# Nanobody replacements against a glutamine amidotransferase domain

Our starting design is a nanobody against a bacterial glutamine amidotransferase type-2 domain-containing protein.

Target: MSDWIGHECGIAAVRLLKPLGYYVEKYGTPMYAVNKLSLLMEKQHNRGQDGAGAAAIKLDMPPGEPYIFRTRSADKNPIMQVRNRMVKSFSDARGKHPEKYQDAEWVKHNVLFAGELLLGHLRY

Starting nanobody: DVQLQASGGGSVQAGGSLRLSCVASQNLNIFYLMGWYRQVPGSQRERVALISNGAYGLAGSVEGRFTISRDNAKNSIYLQMNNLKPEDSAVYYCRATSSGDYWGQGTQVTVSS

Backbone model:
Amino acid sequence: MSDWIGHECGIAAVRLLKPLGYYVEKYGTPMYAVNKLSLLMEKQHNRGQDGAGAAAIKLDMPPGEPYIFRTRSADKNPIMQVRNRMVKSFSDARGKHPEKYQDAEWVKHNVLFAGELLLGHLRY
Amino acid sequence: DVQLQASGGGSVQAGGSLRLSCVASQNLNIFYLMGWYRQVPGSQRERVALISNGAYGLAGSVEGRFTISRDNAKNSIYLQMNNLKPEDSAVYYCRATSSGDYWGQGTQVTVSS
């Protein structure tokens, strides 16, 4: 991911060691990994950032199903934009399907950033 | 009352390209998820590509060859399909989800060797 103008990158990763349902039970939210990734990316936040990206990888998906979901931003406040897109994927699903949102398997298959391996990328 | 119109299918030789279009009858901001699915007769419909507000995911078999995009001004999503293979032959359907779940009519893609 090097860019010849900016050779510096920040990387963050969160790997959940349990299924999403474990985190729903223990912490009351399917967003544990997204919240942790957001904190890690914000810890690397400095002046001069010109890009950010995130990816969620969903483990144990049926063969053929999309399992890598991504976003990136080079706009103003790119870390905030990436975080807001990840959070919005959960809040939209919760708002439209509140009863189904209680089922961690449904969330995993219907919320883009509901995965077990989350990666963040910061470009300075 | 949402309607989706899919178009852009056709016949092409392996290695060729096609661009599918899906036009919604309403502004795309009412949908939290849109995408493309495909189906071969006798098989279940499979997810090819999903898109939402600035985020997307693709099936592994089309990574590097297909691109999904969204144009809010035209109420449309697109699937650009490059380096097509015979295995990509299917009816392609667009889908959009809000509180309801809406499907287009489908457009046939046929890739010959």

Numbering runs sequentially along each chain, without an antibody scheme. All structures and binding effects are computed, and none is measured.

The nanobody's CDR2 loop lies along a target strand, hydrogen bonding to Arg70 and Thr71, while CDR1 and CDR3 meet the target around His97. Framework residues Arg47 and Glu63 form salt bridges with target Glu65 and Arg70, respectively. Each trial is compared with the template, the best design so far.

## Trial 1

Binder Tyr56 in CDR2 packs on target Arg70, and their backbones hydrogen bond. What does Y56R do?

Result: It ranks far lower. The backbone bond survives but the packing goes, and two positive charges now sit close together.

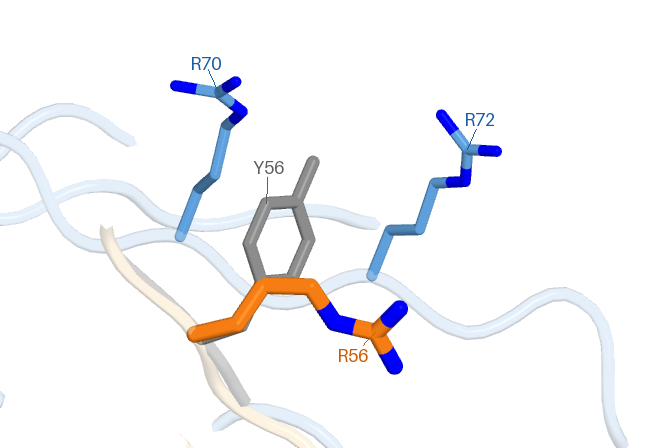
Y56R near target Arg70 and Arg72, with the old side chain gray, the new one orange and the target blue. The close-ups each come from a single predicted structure, whose polar contacts are dashed; the text follows the consensus of the predictions, so the two can differ.

## Trial 2

Binder Gly54 in CDR2 bonds through its backbone to target Thr71. How does G54Y fare?

Result: It underperforms badly in silico. Tyrosine keeps that bond, packs on target Arg85 and Lys88, and hydrogen bonds to the latter. Perhaps the loop needs glycine's flexibility more than extra contacts.

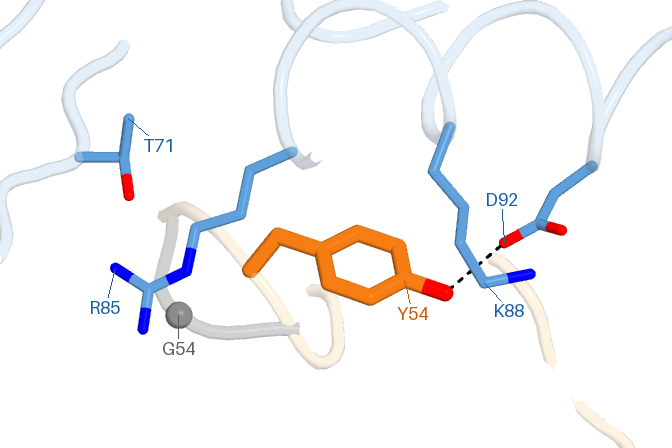
G54Y with target Thr71, Arg85, Lys88 and Asp92.

## Trial 3

Binder Ser52 in CDR2 only grazes target Leu112. What follows from S52V?

Result: The replacement is predicted to be severely damaging. No reliable pose emerges, so contacts cannot tell us why.

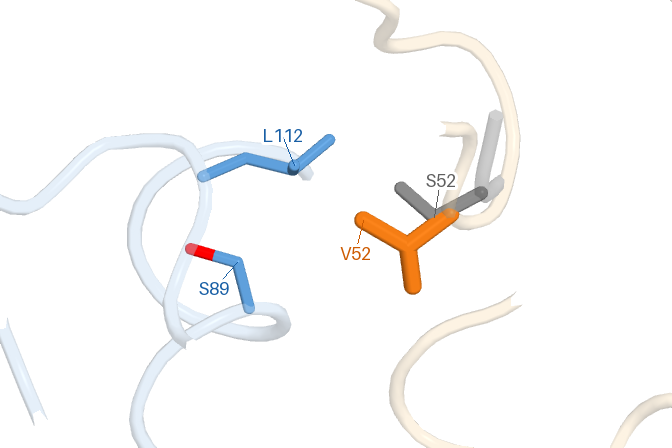
S52V near target Ser89 and Leu112.

## Trial 4

Binder Tyr32 in CDR1 rests against target Asp92, Lys96 and His97, hydrogen bonding to the histidine. What about Y32N?

Result: It is inferior by the score. Asparagine touches only Lys96, probably being too small to span this helical surface.

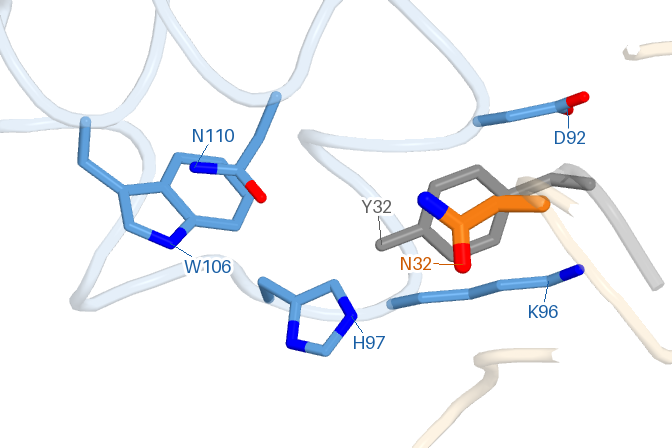
Y32N among target Asp92, Lys96, His97, Trp106 and Asn110.

## Trial 5

In CDR2, Ser52 brushes target Leu112, Ala55 packs on Phe113, and Ala59 skims Gly64 and Pro66. How do S52I, A55L and A59P fare together?

Result: The trio ranks much lower and yields no dependable pose. Crowding or loop stiffening is plausible, but we cannot single out one replacement.

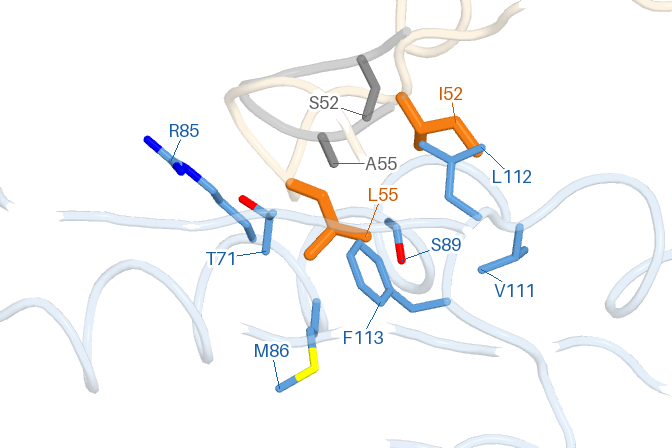
A55L and S52I laid onto the template's pose, near target Thr71, Leu112 and Phe113.

## Trial 6

Binder Ser99 in CDR3 lightly touches target Lys96 and His97. What does S99K bring?

Result: It outperforms in silico, and Lys99 joins the template. Lysine touches the same residues just as lightly, leaving the gain unexplained.

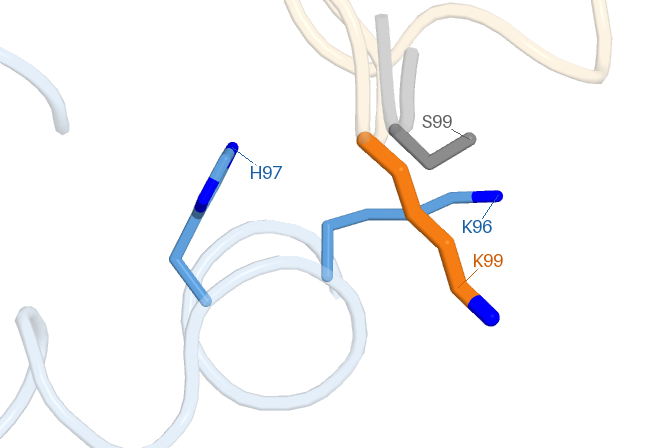
S99K beside target Lys96 and His97.

## Trial 7

Binder Ile30 in CDR1 just reaches target Lys96. How does I30G compare?

Result: It is predicted to be tolerated, with no real change, and the template stays. Glycine still grazes Lys96, though binder Arg47 loses a hydrogen bond to the target's His109 backbone. The isoleucine side chain seems to contribute little.

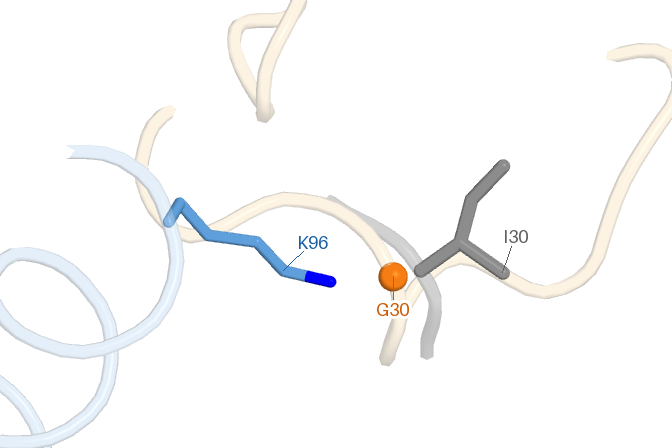
I30G next to target Lys96.

## Trial 8

Binder Ile30 skims target Lys96, Ala55 rests on Phe113, and Gly57 brushes Pro66, Ile68 and Phe69. What happens with I30L, A55P and G57V?

Result: The combination is far inferior by the score, and the nanobody docks differently. Leu30 has no steady contact, Pro55 meets the target's own Tyr32, Asn35, Lys36 and Leu39, and Val57 meets Leu39, Leu40 and Lys43. A reshaped CDR2 may no longer suit the original strand, although no single replacement is isolated.

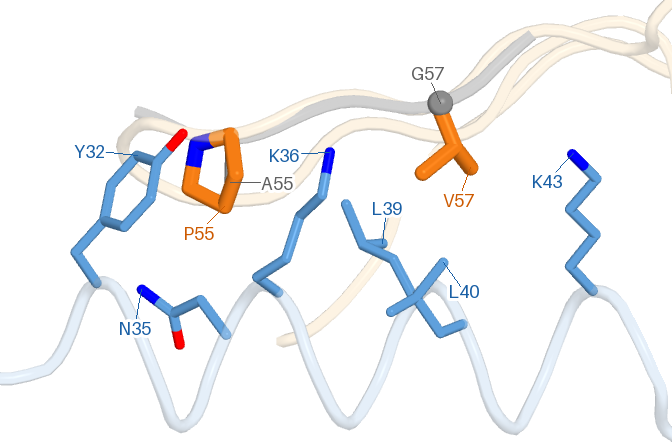
A55P and G57V, with the old binder laid onto the new pose, near target Tyr32, Asn35, Lys36, Leu39, Leu40 and Lys43.

## Trial 9

Back at binder Tyr56, whose ring lies on target Arg70, what does Y56A do?

Result: Alanine is expected to hurt greatly. Only the backbone bond remains, suggesting that the ring matters and that charge repulsion is not the whole story of Y56R.

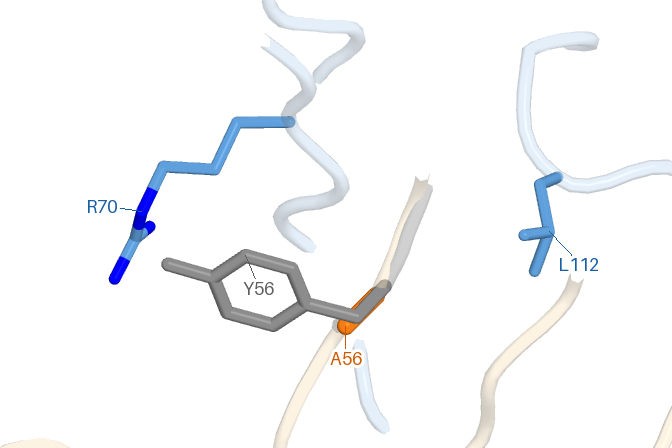
Y56A with target Arg70 and Leu112.

## Trial 10

In this template, binder Tyr32 covers target Asp92, Ala93, Lys96 and His97. How does Y32E perform?

Result: It ranks far below the template. Glutamate packs on Lys96 and hydrogen bonds to His97, but covers less surface, like asparagine. Its charge may also repel Asp92.

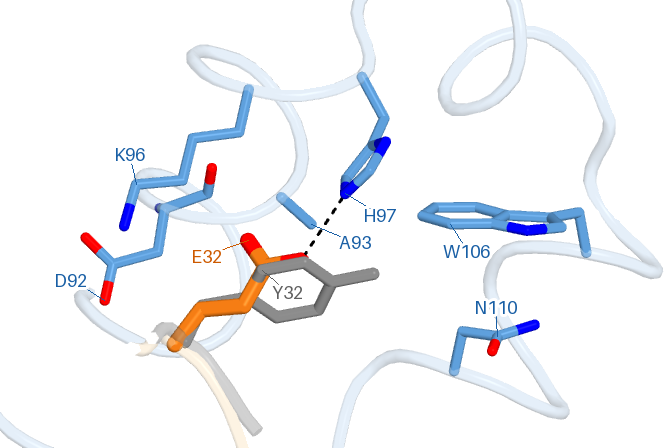
Y32E amid target Asp92, Ala93, Lys96, His97, Trp106 and Asn110.

## Trial 11

Binder Gly54 holds target Thr71 by a backbone bond. What comes of G54R?

Result: Arginine is predicted to be highly damaging, and the pose becomes uncertain. Together with G54Y, this suggests that the position accommodates large side chains poorly.

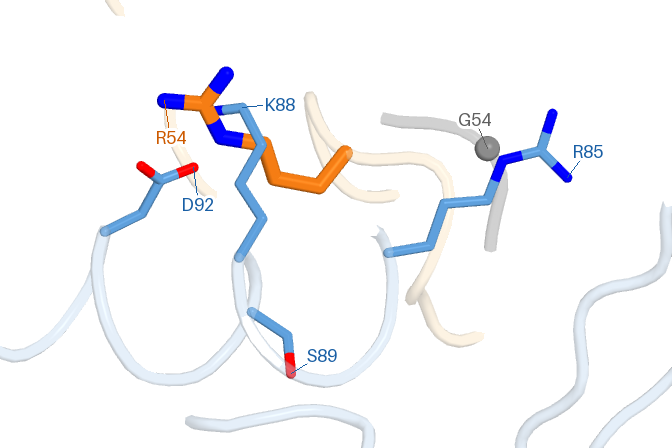
G54R laid onto the template's pose, near target Arg85, Lys88, Ser89 and Asp92.

## Trial 12

The backbone of binder Ser98 in CDR3 hydrogen bonds to target His97. Where does S98T rank?

Result: It ranks about level, so serine stays. Threonine keeps the backbone bond and adds a hydrogen bond to target Lys96, which may merely replace one to water.

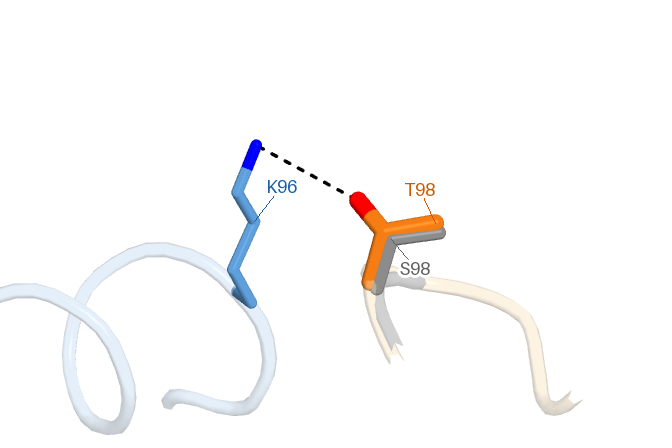
S98T beside target Lys96.

## Trial 13

Binder Tyr56 meets target Arg70 with both ring and backbone. What about Y56V?

Result: Valine underperforms by a wide margin in silico. It keeps the backbone bond but apparently cannot stand in for the flat ring. Binder Leu33 and Leu50 also leave target Leu112, while Ser52 settles on it and Asn53 packs on target Lys88.

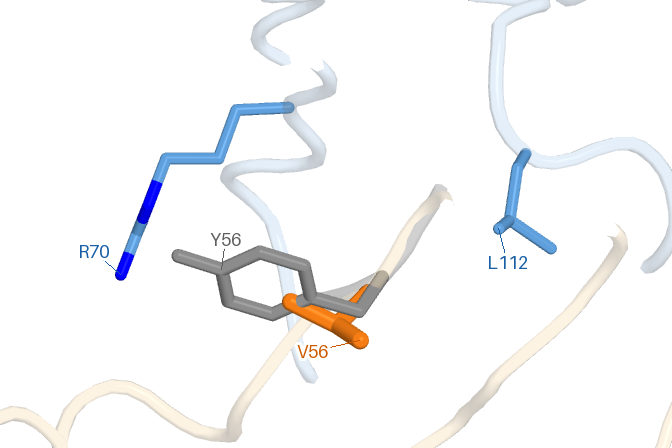
Y56V near target Arg70 and Leu112.

## Trial 14

Binder Tyr56 lies against the positively charged target Arg70. How does Y56D fare?

Result: It is much inferior by the score. Aspartate retains the backbone bond and forms a salt bridge with Arg70, yet charge pairing seems a poor substitute for aromatic packing.

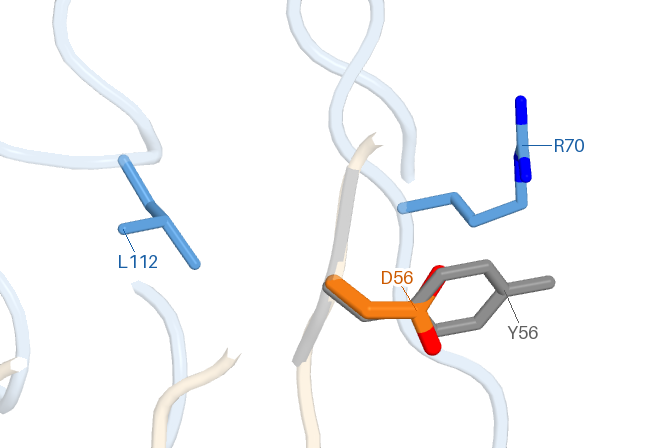
Y56D alongside target Arg70 and Leu112.

## Trial 15

Binder Ala59 makes slight contact with the target loop at Gly64 and Pro66. What does A59M change?

Result: The ranking hardly moves, and alanine is retained. Methionine packs on Pro66, but this peripheral contact appears to be worth little.

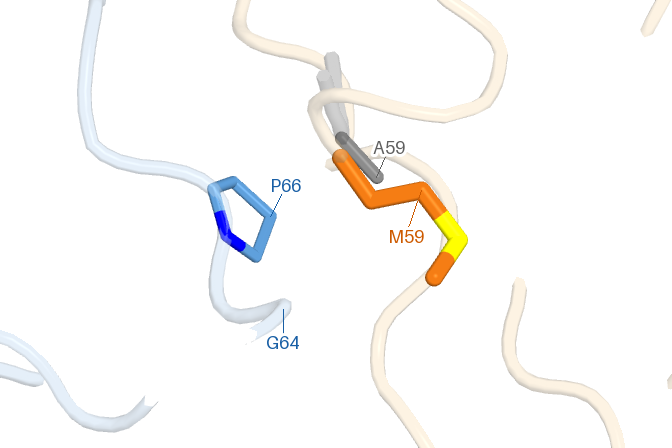
A59M by target Gly64 and Pro66.

## Trial 16

The methyl group of binder Ala55 rests on target Phe113. What is the effect of A55G?

Result: It is predicted to be advantageous, and Gly55 enters the template. Glycine only brushes target Arg70, Thr71, Leu112 and Phe113. Binder Ser98 gains packing on Lys96, while Leu33 and Leu50 leave Leu112 and Arg47 loses its His109 bond. The contacts give no clear explanation, but a more flexible CDR2 may settle better along the strand.

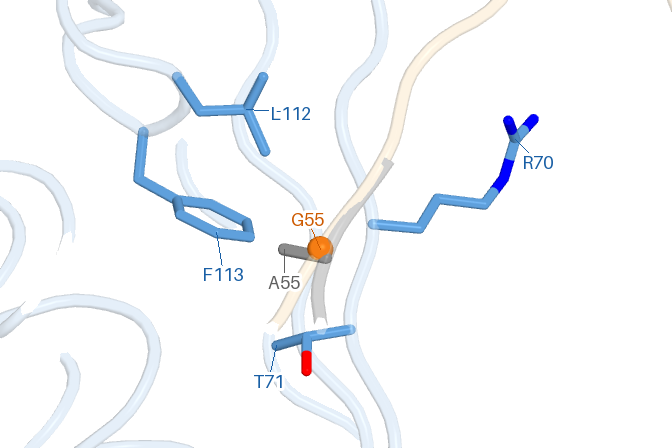
A55G with target Arg70, Thr71, Leu112 and Phe113.

## Trial 17

Binder Ser52 grazes target Leu112, Asn53 grazes Lys88, and Ser98 packs on Lys96 while its backbone bonds to His97. What do S52V, N53S and S98G do together?

Result: The set ranks higher and is carried forward. Val52 packs on Leu112, Ser53 brushes Arg85, and Gly98 keeps the backbone bond without the Lys96 packing. Binder Tyr56 stops packing on Arg70, and Lys99 on Lys96.

We cannot divide the credit. Since S52V alone ranks far lower in trial 3, its effect seems to depend on context; perhaps the smaller Ser53 or Gly55 lets it fit.

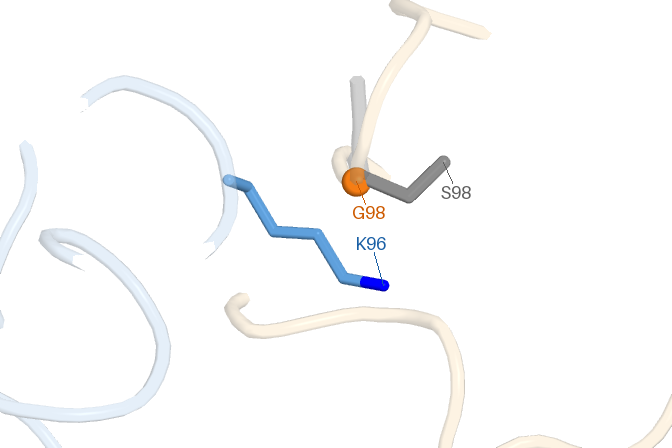
S98G next to target Lys96.

## What this target wants

The best design overall combines S52V, N53S, A55G, S98G and S99K. It ranks far above the start and has a confidently predicted interface.

Final nanobody: DVQLQASGGGSVQAGGSLRLSCVASQNLNIFYLMGWYRQVPGSQRERVALIVSGGYGLAGSVEGRFTISRDNAKNSIYLQMNNLKPEDSAVYYCRATGKGDYWGQGTQVTVSS

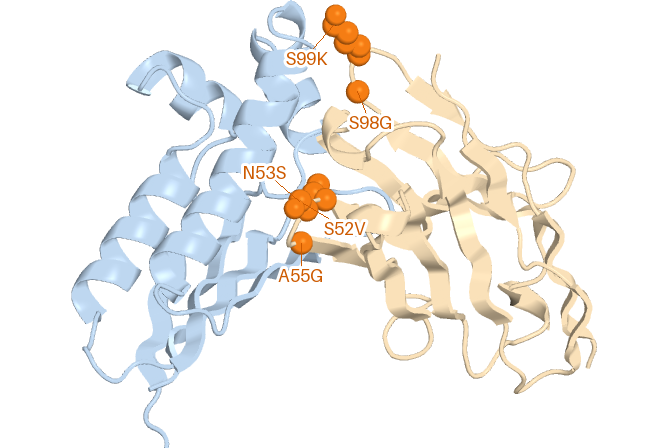
The final complex, target pale blue and binder pale orange, with side chains that differ from the start as orange spheres.

The predictions favor a broad aromatic ring at binder position 32, where tyrosine covers target Asp92, Ala93, Lys96, His97 and Trp106. Along the target strand, they favor Gly54 bonding to Thr71, a flexible Gly55, and Tyr56 pairing backbones with Arg70. Every replacement of Tyr56 ranks far lower, although its ring no longer packs on Arg70 in the final model, so that contact may not fully explain the preference.

Around this core, binder Leu33, Leu50, Val52 and Ala59 offer nonpolar side chains to target Asn110, Phe69, Leu112 and Pro66, respectively. The framework salt bridges, Arg47 to target Glu65 and Glu63 to target Arg70, persist but go untested. In CDR3, position 98 bonds to His97 through its backbone with any of the small residues tried, and lysine is preferred to serine at 99.

The predictions argue against smaller polar residues at 32, bulk at 54, giving up the ring at 56, and adding valine at 52 without regard to its neighbors.